# Designing a minibinder against an H-NS histone family protein

Target, an H-NS histone family protein (possibly one domain of it): MTSKFDLENYSEVELGELIKEAEKLKASKAVQTKINAYDQLLEIAKGVGLSLDELIQFGQENSKKEPKKAVEPKYRNKANPAETWTGRGKQPKWLVSELANGKNLSDFLI

Starting binder: SSNYKRADIAGGLIPYIIELVGLEIKLDQTDDKDVLEDIMEELEITLDDVRRLKEDNADEISPRLLKHINKTAKDIKAVMKKAEKKLQ

Structure prediction before any mutation:
């Protein structure tokens, strides 16, 4: 029913109900995403003979978790040093703008 | 030895699965293109980290854990495609 989003034809009550249904759907998708991940985590723990709680404790006790290793940035905006890019994935907006202004990618190498 | 190492590697995958959940939920809740681009960058970092976990432990990963590592990488790529569609 993709043609049904003409808001001028909806009463205030109908619009309120549509918004509520959309919010329920968003909440339900988030819950399902969490459930799917939880099931995968349980399967991983089962595969090593542990409960999920035991696996989490095991990892913390035996690895002294270092912070998640972020890929270090390869490029930095000289005008705004907080703006960086790893060189992986899509170019950030600051870099697209600088290249459009005639700068070269090598100008931003760290 | 091998049971300890398998548990250690399995524990190392958990944070990436959790990170992906948060990124997918955030992606489903926004149309802001600056936020979508930040999510894409974080997905790329997470994908690289999962690939390194696989490569660094290739000789010690069980077939069952390898299936989960590969599924996680596939799921990251699927969320990246969803983000790309929103950015169009």

All structures and binding effects described here come from computation, and none has been measured.

## Leu13Ala and Ile17Met

In the binder's first helix, Leu13 grazes target Ile44, while Ile17 rests against target Ala37, Gln40 and Leu41. Predicted affinity falls sharply, and no reliable complex emerges. Shortening one hydrophobic side chain and removing the branch from another may spoil the fit, though their effects cannot be separated.

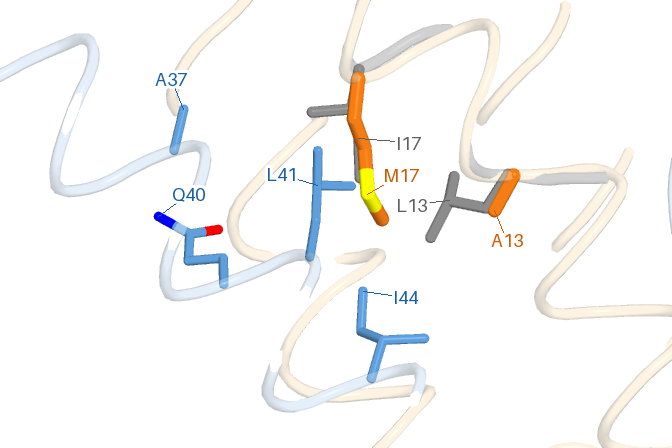
Ile17Met and Leu13Ala near target Ala37, Gln40, Leu41 and Ile44, with old side chains gray, new ones orange and target residues blue. In every panel, a dashed line is a polar contact in that particular model; the text counts only contacts that most of the models share.

## Ala7Ser and His68Asp

Binder Ala7 touches target Phe58. His68, in the third helix, lies against target Glu43 and Ile44 and makes a backbone hydrogen bond with Gln40. This mutant underperforms badly in silico, and its placement is uncertain. Serine brings a hydroxyl to a nonpolar contact, and aspartate could be repelled by Glu43.

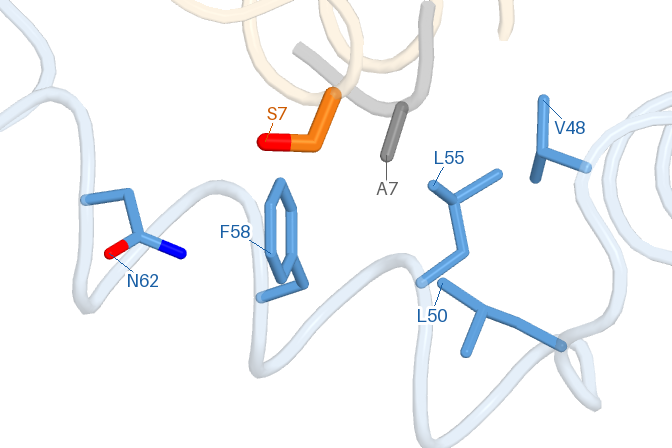
Ala7Ser, overlaid on the earlier pose, with target Val48, Leu50, Leu55, Phe58 and Asn62.

## Ala7Met and Glu37Pro

Binder Ala7 contacts only target Phe58, and Glu37 in the second helix has no consistent partner. The pair is predicted to boost binding, and this mutant becomes the template, the design on which further substitutions are made. Met7 reaches target Val48 and Leu50 as well as Phe58, and Pro37 meets target Lys90. The long, flexible methionine probably fills hydrophobic space that alanine leaves empty, although proline may contribute.

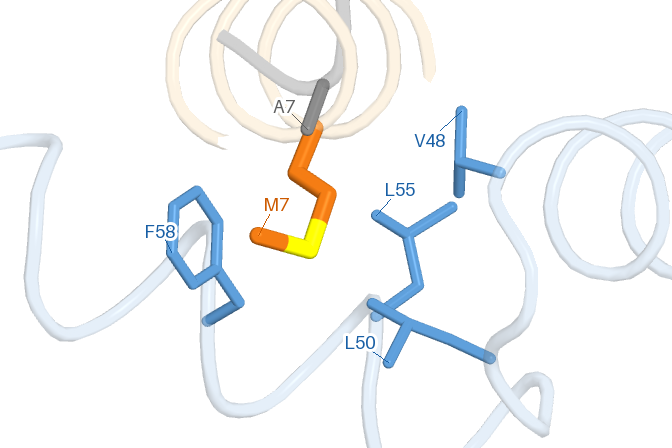
Ala7Met beside target Val48, Leu50, Leu55 and Phe58.

## Tyr4Phe and Ile14Ala

Binder Tyr4 touches target Phe58 and hydrogen-bonds to Asn62, while Ile14 contacts target Leu41 and Leu55. Predicted affinity is essentially unchanged, so the template stays. Phe4 has no lasting contact and Ala14 keeps only Leu55. New backbone hydrogen bonds, from binder Asp8 to target Asn62 and binder Gly11 to target Gly59, may compensate.

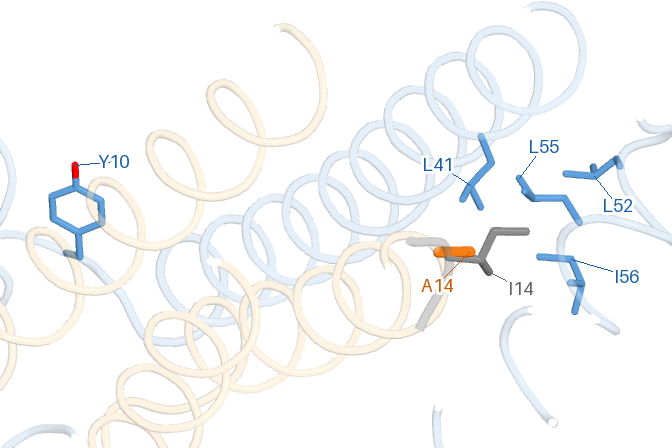
Ile14Ala with target Tyr10, Leu41, Leu52, Leu55 and Ile56.

## Gly12Asn and Glu55Lys

Neither binder Gly12, in the first helix, nor Glu55, in the second, engages the target consistently. The mutant performs like the template in silico and is not kept. Asn12 gains a hydrogen bond to target Ser63, while Lys55 finds no partner. An exposed hydrogen bond may add little because water competes for it.

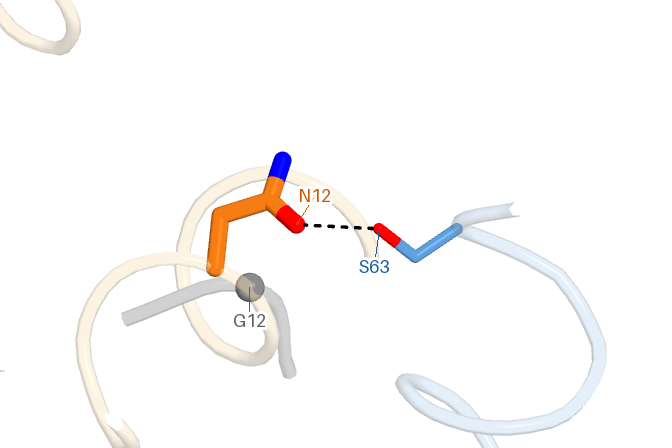
Gly12Asn next to target Ser63.

## Asp48Glu and Arg52Gln

In the second helix, binder Asp48 forms a salt bridge with target Arg88, and Arg52 has no regular contact. Predicted binding holds level, and the template stands. Neither new residue holds on to the target, suggesting that this bridge to a loop contributes little.

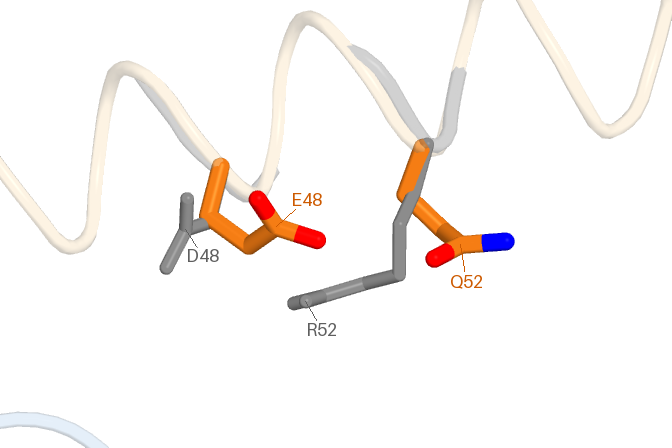
Asp48Glu and Arg52Gln, with the old binder overlaid on the new pose and no target residue close enough to draw.

## Glu44Val and Leu65Ala

Binder Glu44 lies against target Arg88 in a salt bridge, and Leu65 in the third helix brushes target Ile44. Predicted affinity decreases steeply, with no dependable binding arrangement. Valine cannot pair with arginine, and alanine may weaken the binder's own core, so either could be responsible.

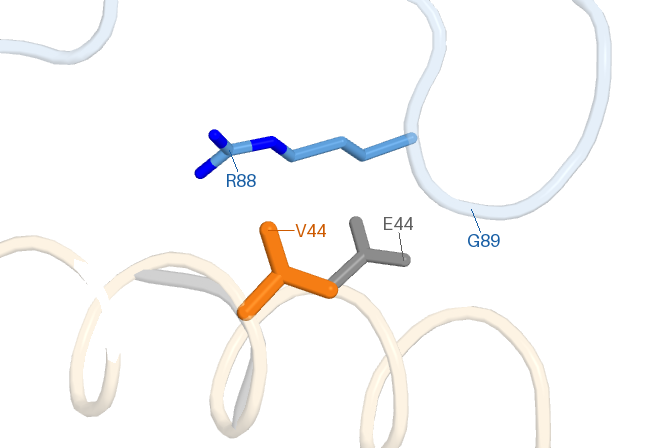
Glu44Val, overlaid on the earlier pose, near target Arg88 and Gly89.

## Glu44Trp and His68Tyr

Binder Glu44 pairs with target Arg88, while His68 meets target Gln40, Glu43 and Ile44. These substitutions are predicted to diminish binding greatly, and the complex again cannot be placed with confidence. The larger rings may be hard to accommodate. Both mutants at position 44 also remove its negative charge, but neither tests that alone.

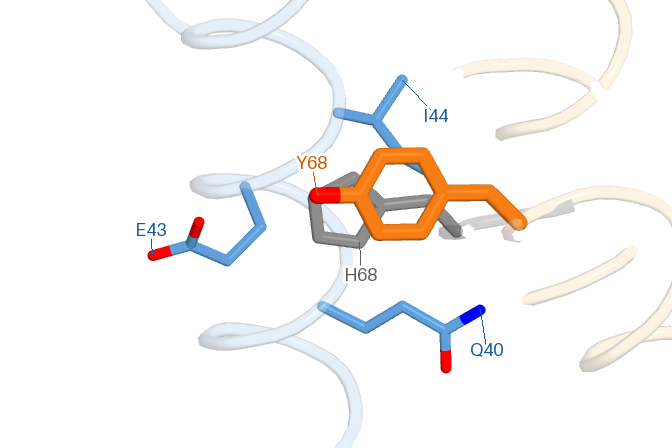
His68Tyr beside target Gln40, Glu43 and Ile44.

## Asp8Leu and Gly12Asn

Binder Asp8 only skims target Phe58 and Asn62, and Gly12 has no stable partner. Predicted affinity rises, and both substitutions enter the template. Leu8 settles against Phe58 and Asn62, while Asn12 hydrogen-bonds to target Ser63. Since Gly12Asn brought no predicted gain alongside Glu55Lys, leucine is the likelier contributor: it covers an aromatic ring better than a carboxylate can.

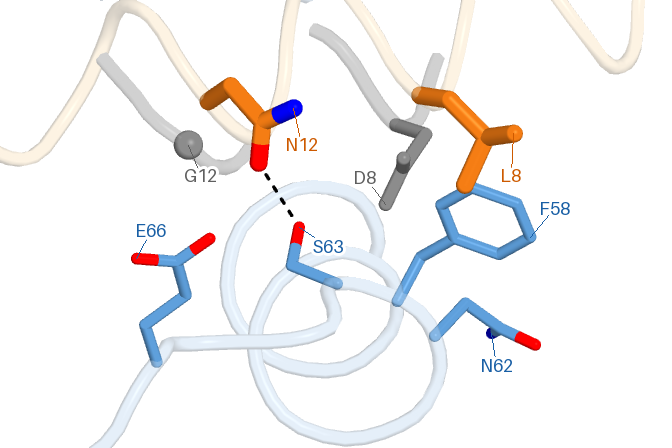
Asp8Leu and Gly12Asn with target Phe58, Asn62, Ser63 and Glu66.

## Leu8Lys and Ile17Leu

Binder Leu8 covers target Phe58 and Asn62, and Ile17 contacts target Gln40 and Leu41. The mutant underperforms in silico and is set aside. Lys8 retains only a faint touch on Phe58, whereas Leu17 keeps both partners. Lost hydrophobic contact at position 8 is a plausible cause, though the altered branching at 17 may matter too.

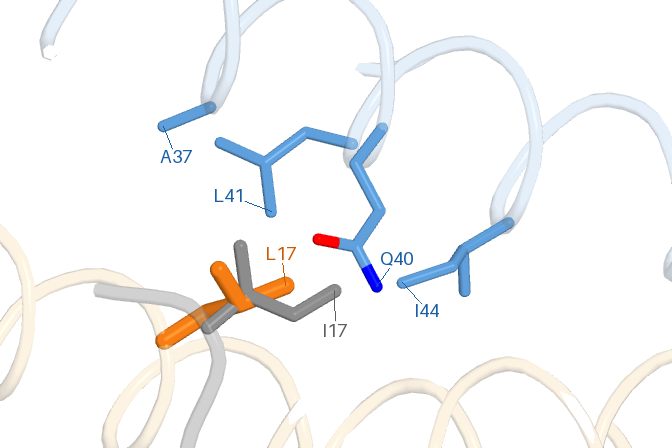
Ile17Leu near target Ala37, Gln40, Leu41 and Ile44.

## Ile25Asp and His68Val

Binder Ile25, late in the first helix, nestles against target Ala30, Thr33 and Lys34, while His68 touches target Ile44. Predicted affinity falls a long way. Asp25 trades its packing for a salt bridge with Lys34. Val68 contacts target Gln40 and Ile44, but binder Thr72 loses its hydrogen bond to Gln40. The charge pair probably cannot replace the nonpolar contact, and histidine may also be missed.

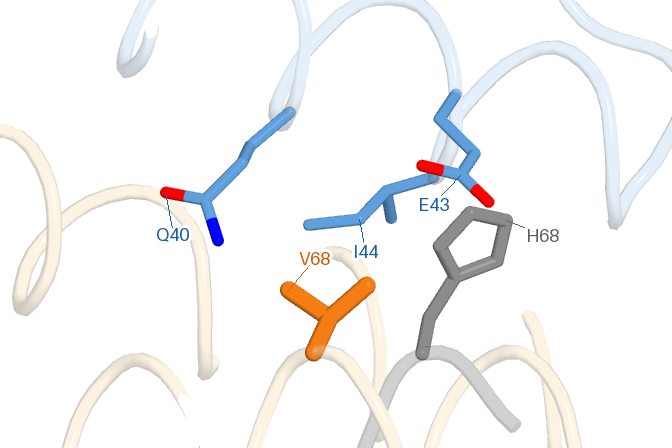
His68Val beside target Gln40, Glu43 and Ile44.

## Asn12Thr and Ile14Leu

Binder Asn12 hydrogen-bonds to target Ser63, and Ile14 sits among target Leu41, Leu55 and Ile56. Predicted binding hardly moves, leaving the template in place. Thr12 gives up the hydrogen bond, while Leu14 keeps its partners and adds target Ile44. Together with the alanine mutant, this suggests that position 14 accepts nonpolar side chains of different sizes.

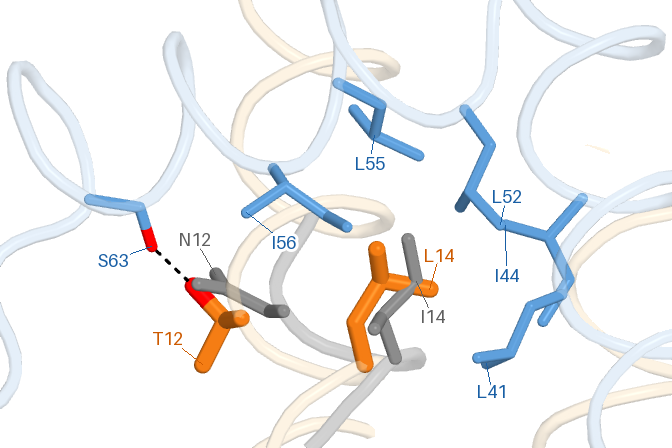
Ile14Leu and Asn12Thr with target Leu41, Ile44, Leu52, Leu55, Ile56 and Ser63.

## Gly11Ala and Lys33Arg

Binder Gly11 makes marginal contact with target Leu55 and Gly59, while Lys33 has no steady partner. This mutant outperforms the template in silico and replaces it. Ala11 presses against Leu55, and binder Tyr4 and Ala10 gain packing with target Asn62 and Val48, respectively. Arg33 stays unengaged. Alanine may help both by filling a small gap and by stabilizing the helix, though it is not tested alone.

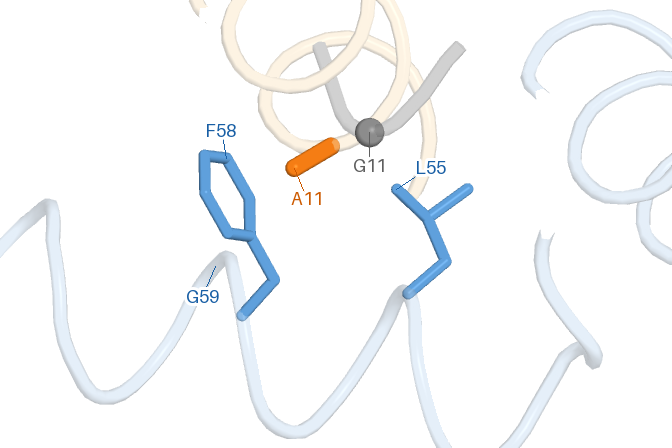
Gly11Ala facing target Leu55, Phe58 and Gly59.

## Glu24Lys and Asp49Asn

Binder Glu24 lightly touches target Thr33, and Asp49 has no persistent contact. Predicted affinity stays about the same, and neither substitution is kept. Lys24 leans on Thr33 and Asn49 grazes target Lys69, while binder Asp28 loses its salt bridge to target Lys29. Small gains and losses at the edge may cancel.

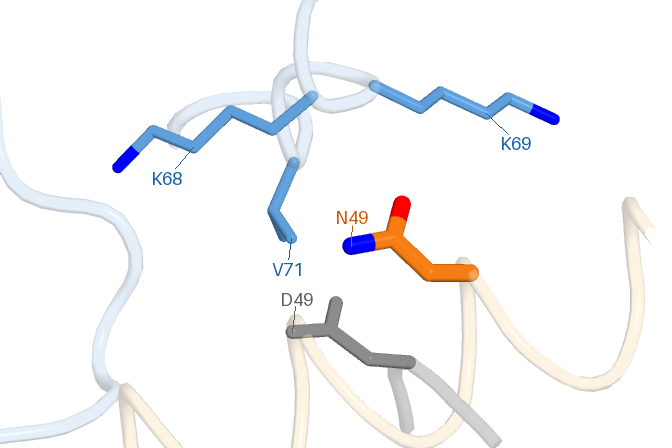
Asp49Asn near target Lys68, Lys69 and Val71.

## Leu8Ser and Ile25Trp

Binder Leu8 lies against target Phe58 and Asn62, and Ile25 against target Ala30, Thr33 and Lys34. Together the substitutions are predicted to diminish binding. Ser8 scarcely reaches Phe58, Trp25 only brushes Lys34, and binder Val21 loses its contacts with Thr33 and Lys34. Serine seems too small and polar for its site, and tryptophan may be too bulky to let the helices sit close.

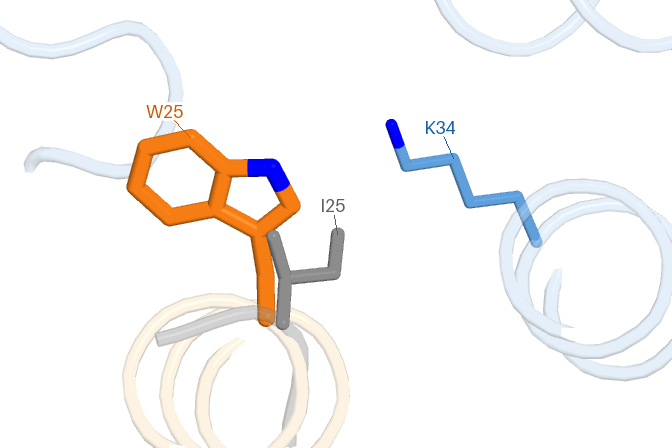
Ile25Trp and target Lys34, with the old binder overlaid on the new pose.

## Ile17Asn and Glu41Asp

Binder Ile17 contacts target Ala37, Gln40 and Leu41, while Glu41 in the second helix touches target Gly89. A large decrease in predicted affinity follows. Asn17 keeps only Leu41, Asp41 shifts to target Arg88, and binder Thr72 loses its hydrogen bond to Gln40. A polar amide probably suits this largely nonpolar site poorly, and the methionine and leucine mutants hint that isoleucine's shape matters as well.

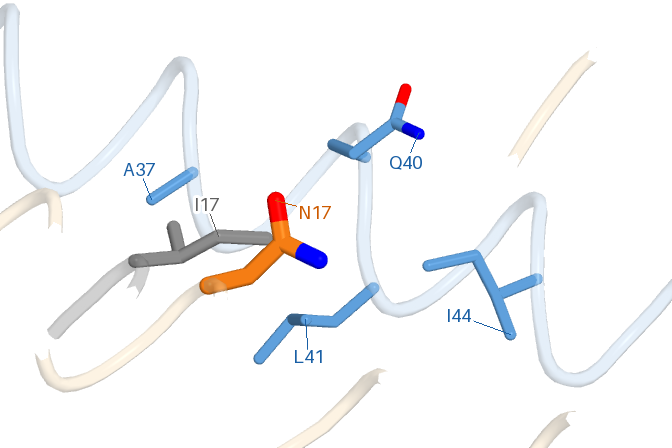
Ile17Asn with target Ala37, Gln40, Leu41 and Ile44.

## Asp48Gly and Asp49Glu

Binder Asp48 bridges to target Arg88, while neighboring Asp49 has no regular partner. In silico the mutant matches the template, which is retained. Gly48 loses the bridge and Glu49 reaches target Lys69. As with Asp48Glu, the bridge appears dispensable.

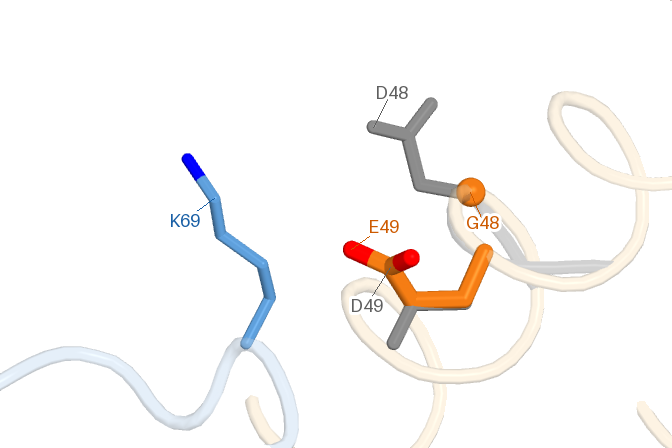
Asp49Glu and Asp48Gly with target Lys69, the old binder overlaid on the new pose.

## Val21Ala and Glu41Asp

Binder Val21 touches target Thr33 and Lys34, and Glu41 meets target Gly89. There is no clear change in predicted affinity, so the template stays. Ala21 keeps only light contacts, with target Thr33 and Ala37, and Asp41 again moves to target Arg88. Because Glu41Asp is tolerated here, Ile17Asn is the likelier cause of the earlier drop.

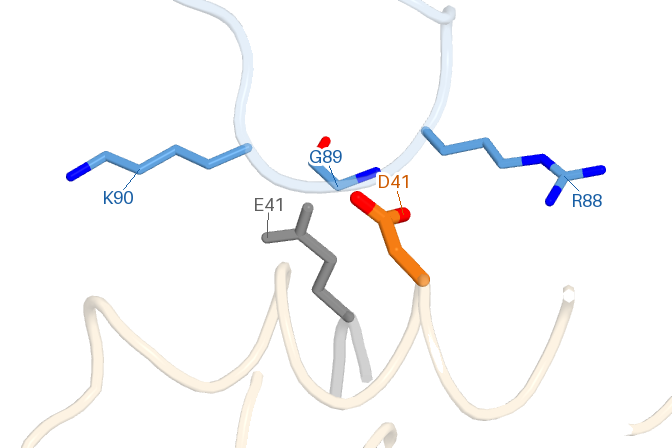
Glu41Asp near target Arg88, Gly89 and Lys90.

## Leu13Phe and Lys82Ala

Binder Leu13 rests on target Ile44, and Lys82 in the third helix sits near the like-charged target Lys29. The pair is predicted to leave binding much as it is, and is not adopted. Phe13 keeps the Ile44 contact and Ala82 removes the charge clash. That repulsion is probably weak, and position 13 seems to have room for a ring.

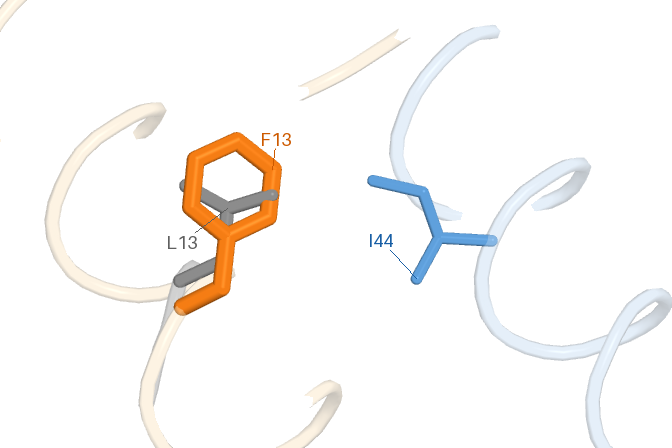
Leu13Phe against target Ile44.

## The final design

The best design is the template carrying Ala7Met, Asp8Leu, Gly11Ala, Gly12Asn, Lys33Arg and Glu37Pro. It far outperforms the starting binder in silico, and its interface is predicted with confidence.

Final binder: SSNYKRMLIAANLIPYIIELVGLEIKLDQTDDRDVLPDIMEELEITLDDVRRLKEDNADEISPRLLKHINKTAKDIKAVMKKAEKKLQ

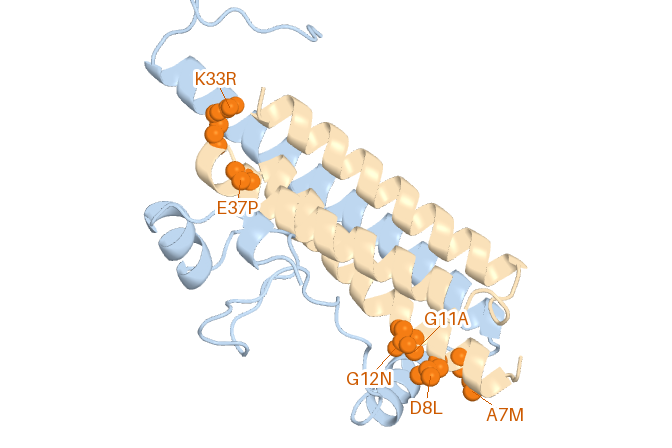
The final complex, with the target pale blue, the binder pale orange and side chains that differ from the start as orange spheres.

## What this target wants from a binder

The predictions favor a first helix that lays nonpolar side chains along the target's helical surface. At one end, they favor a long hydrophobe such as methionine at binder position 7, reaching target Val48, Leu50 and Phe58. Leucine at 8 covers Phe58 and Asn62, and a small alanine at 11 meets Leu55. Farther along, they favor isoleucine at binder position 17, against target Ala37, Gln40 and Leu41, and at 25, against Ala30, Thr33 and Lys34. Binder positions 13, 14 and 21 allow some variation among nonpolar residues, although the mutant with alanine at 13 fares poorly.

On the other helices, the predictions favor keeping binder His68 beside target Ile44, along with Glu44 and Leu65, since every mutant replacing one of them loses much predicted affinity. Substitutions always come in pairs here, so these assignments remain inferences.

The predictions disfavor polar or charged replacements at binder positions 7, 8, 17 and 25, and a bulky ring at 25. Peripheral polar contacts, such as those from binder positions 12 and 48, appear to matter much less than close hydrophobic packing.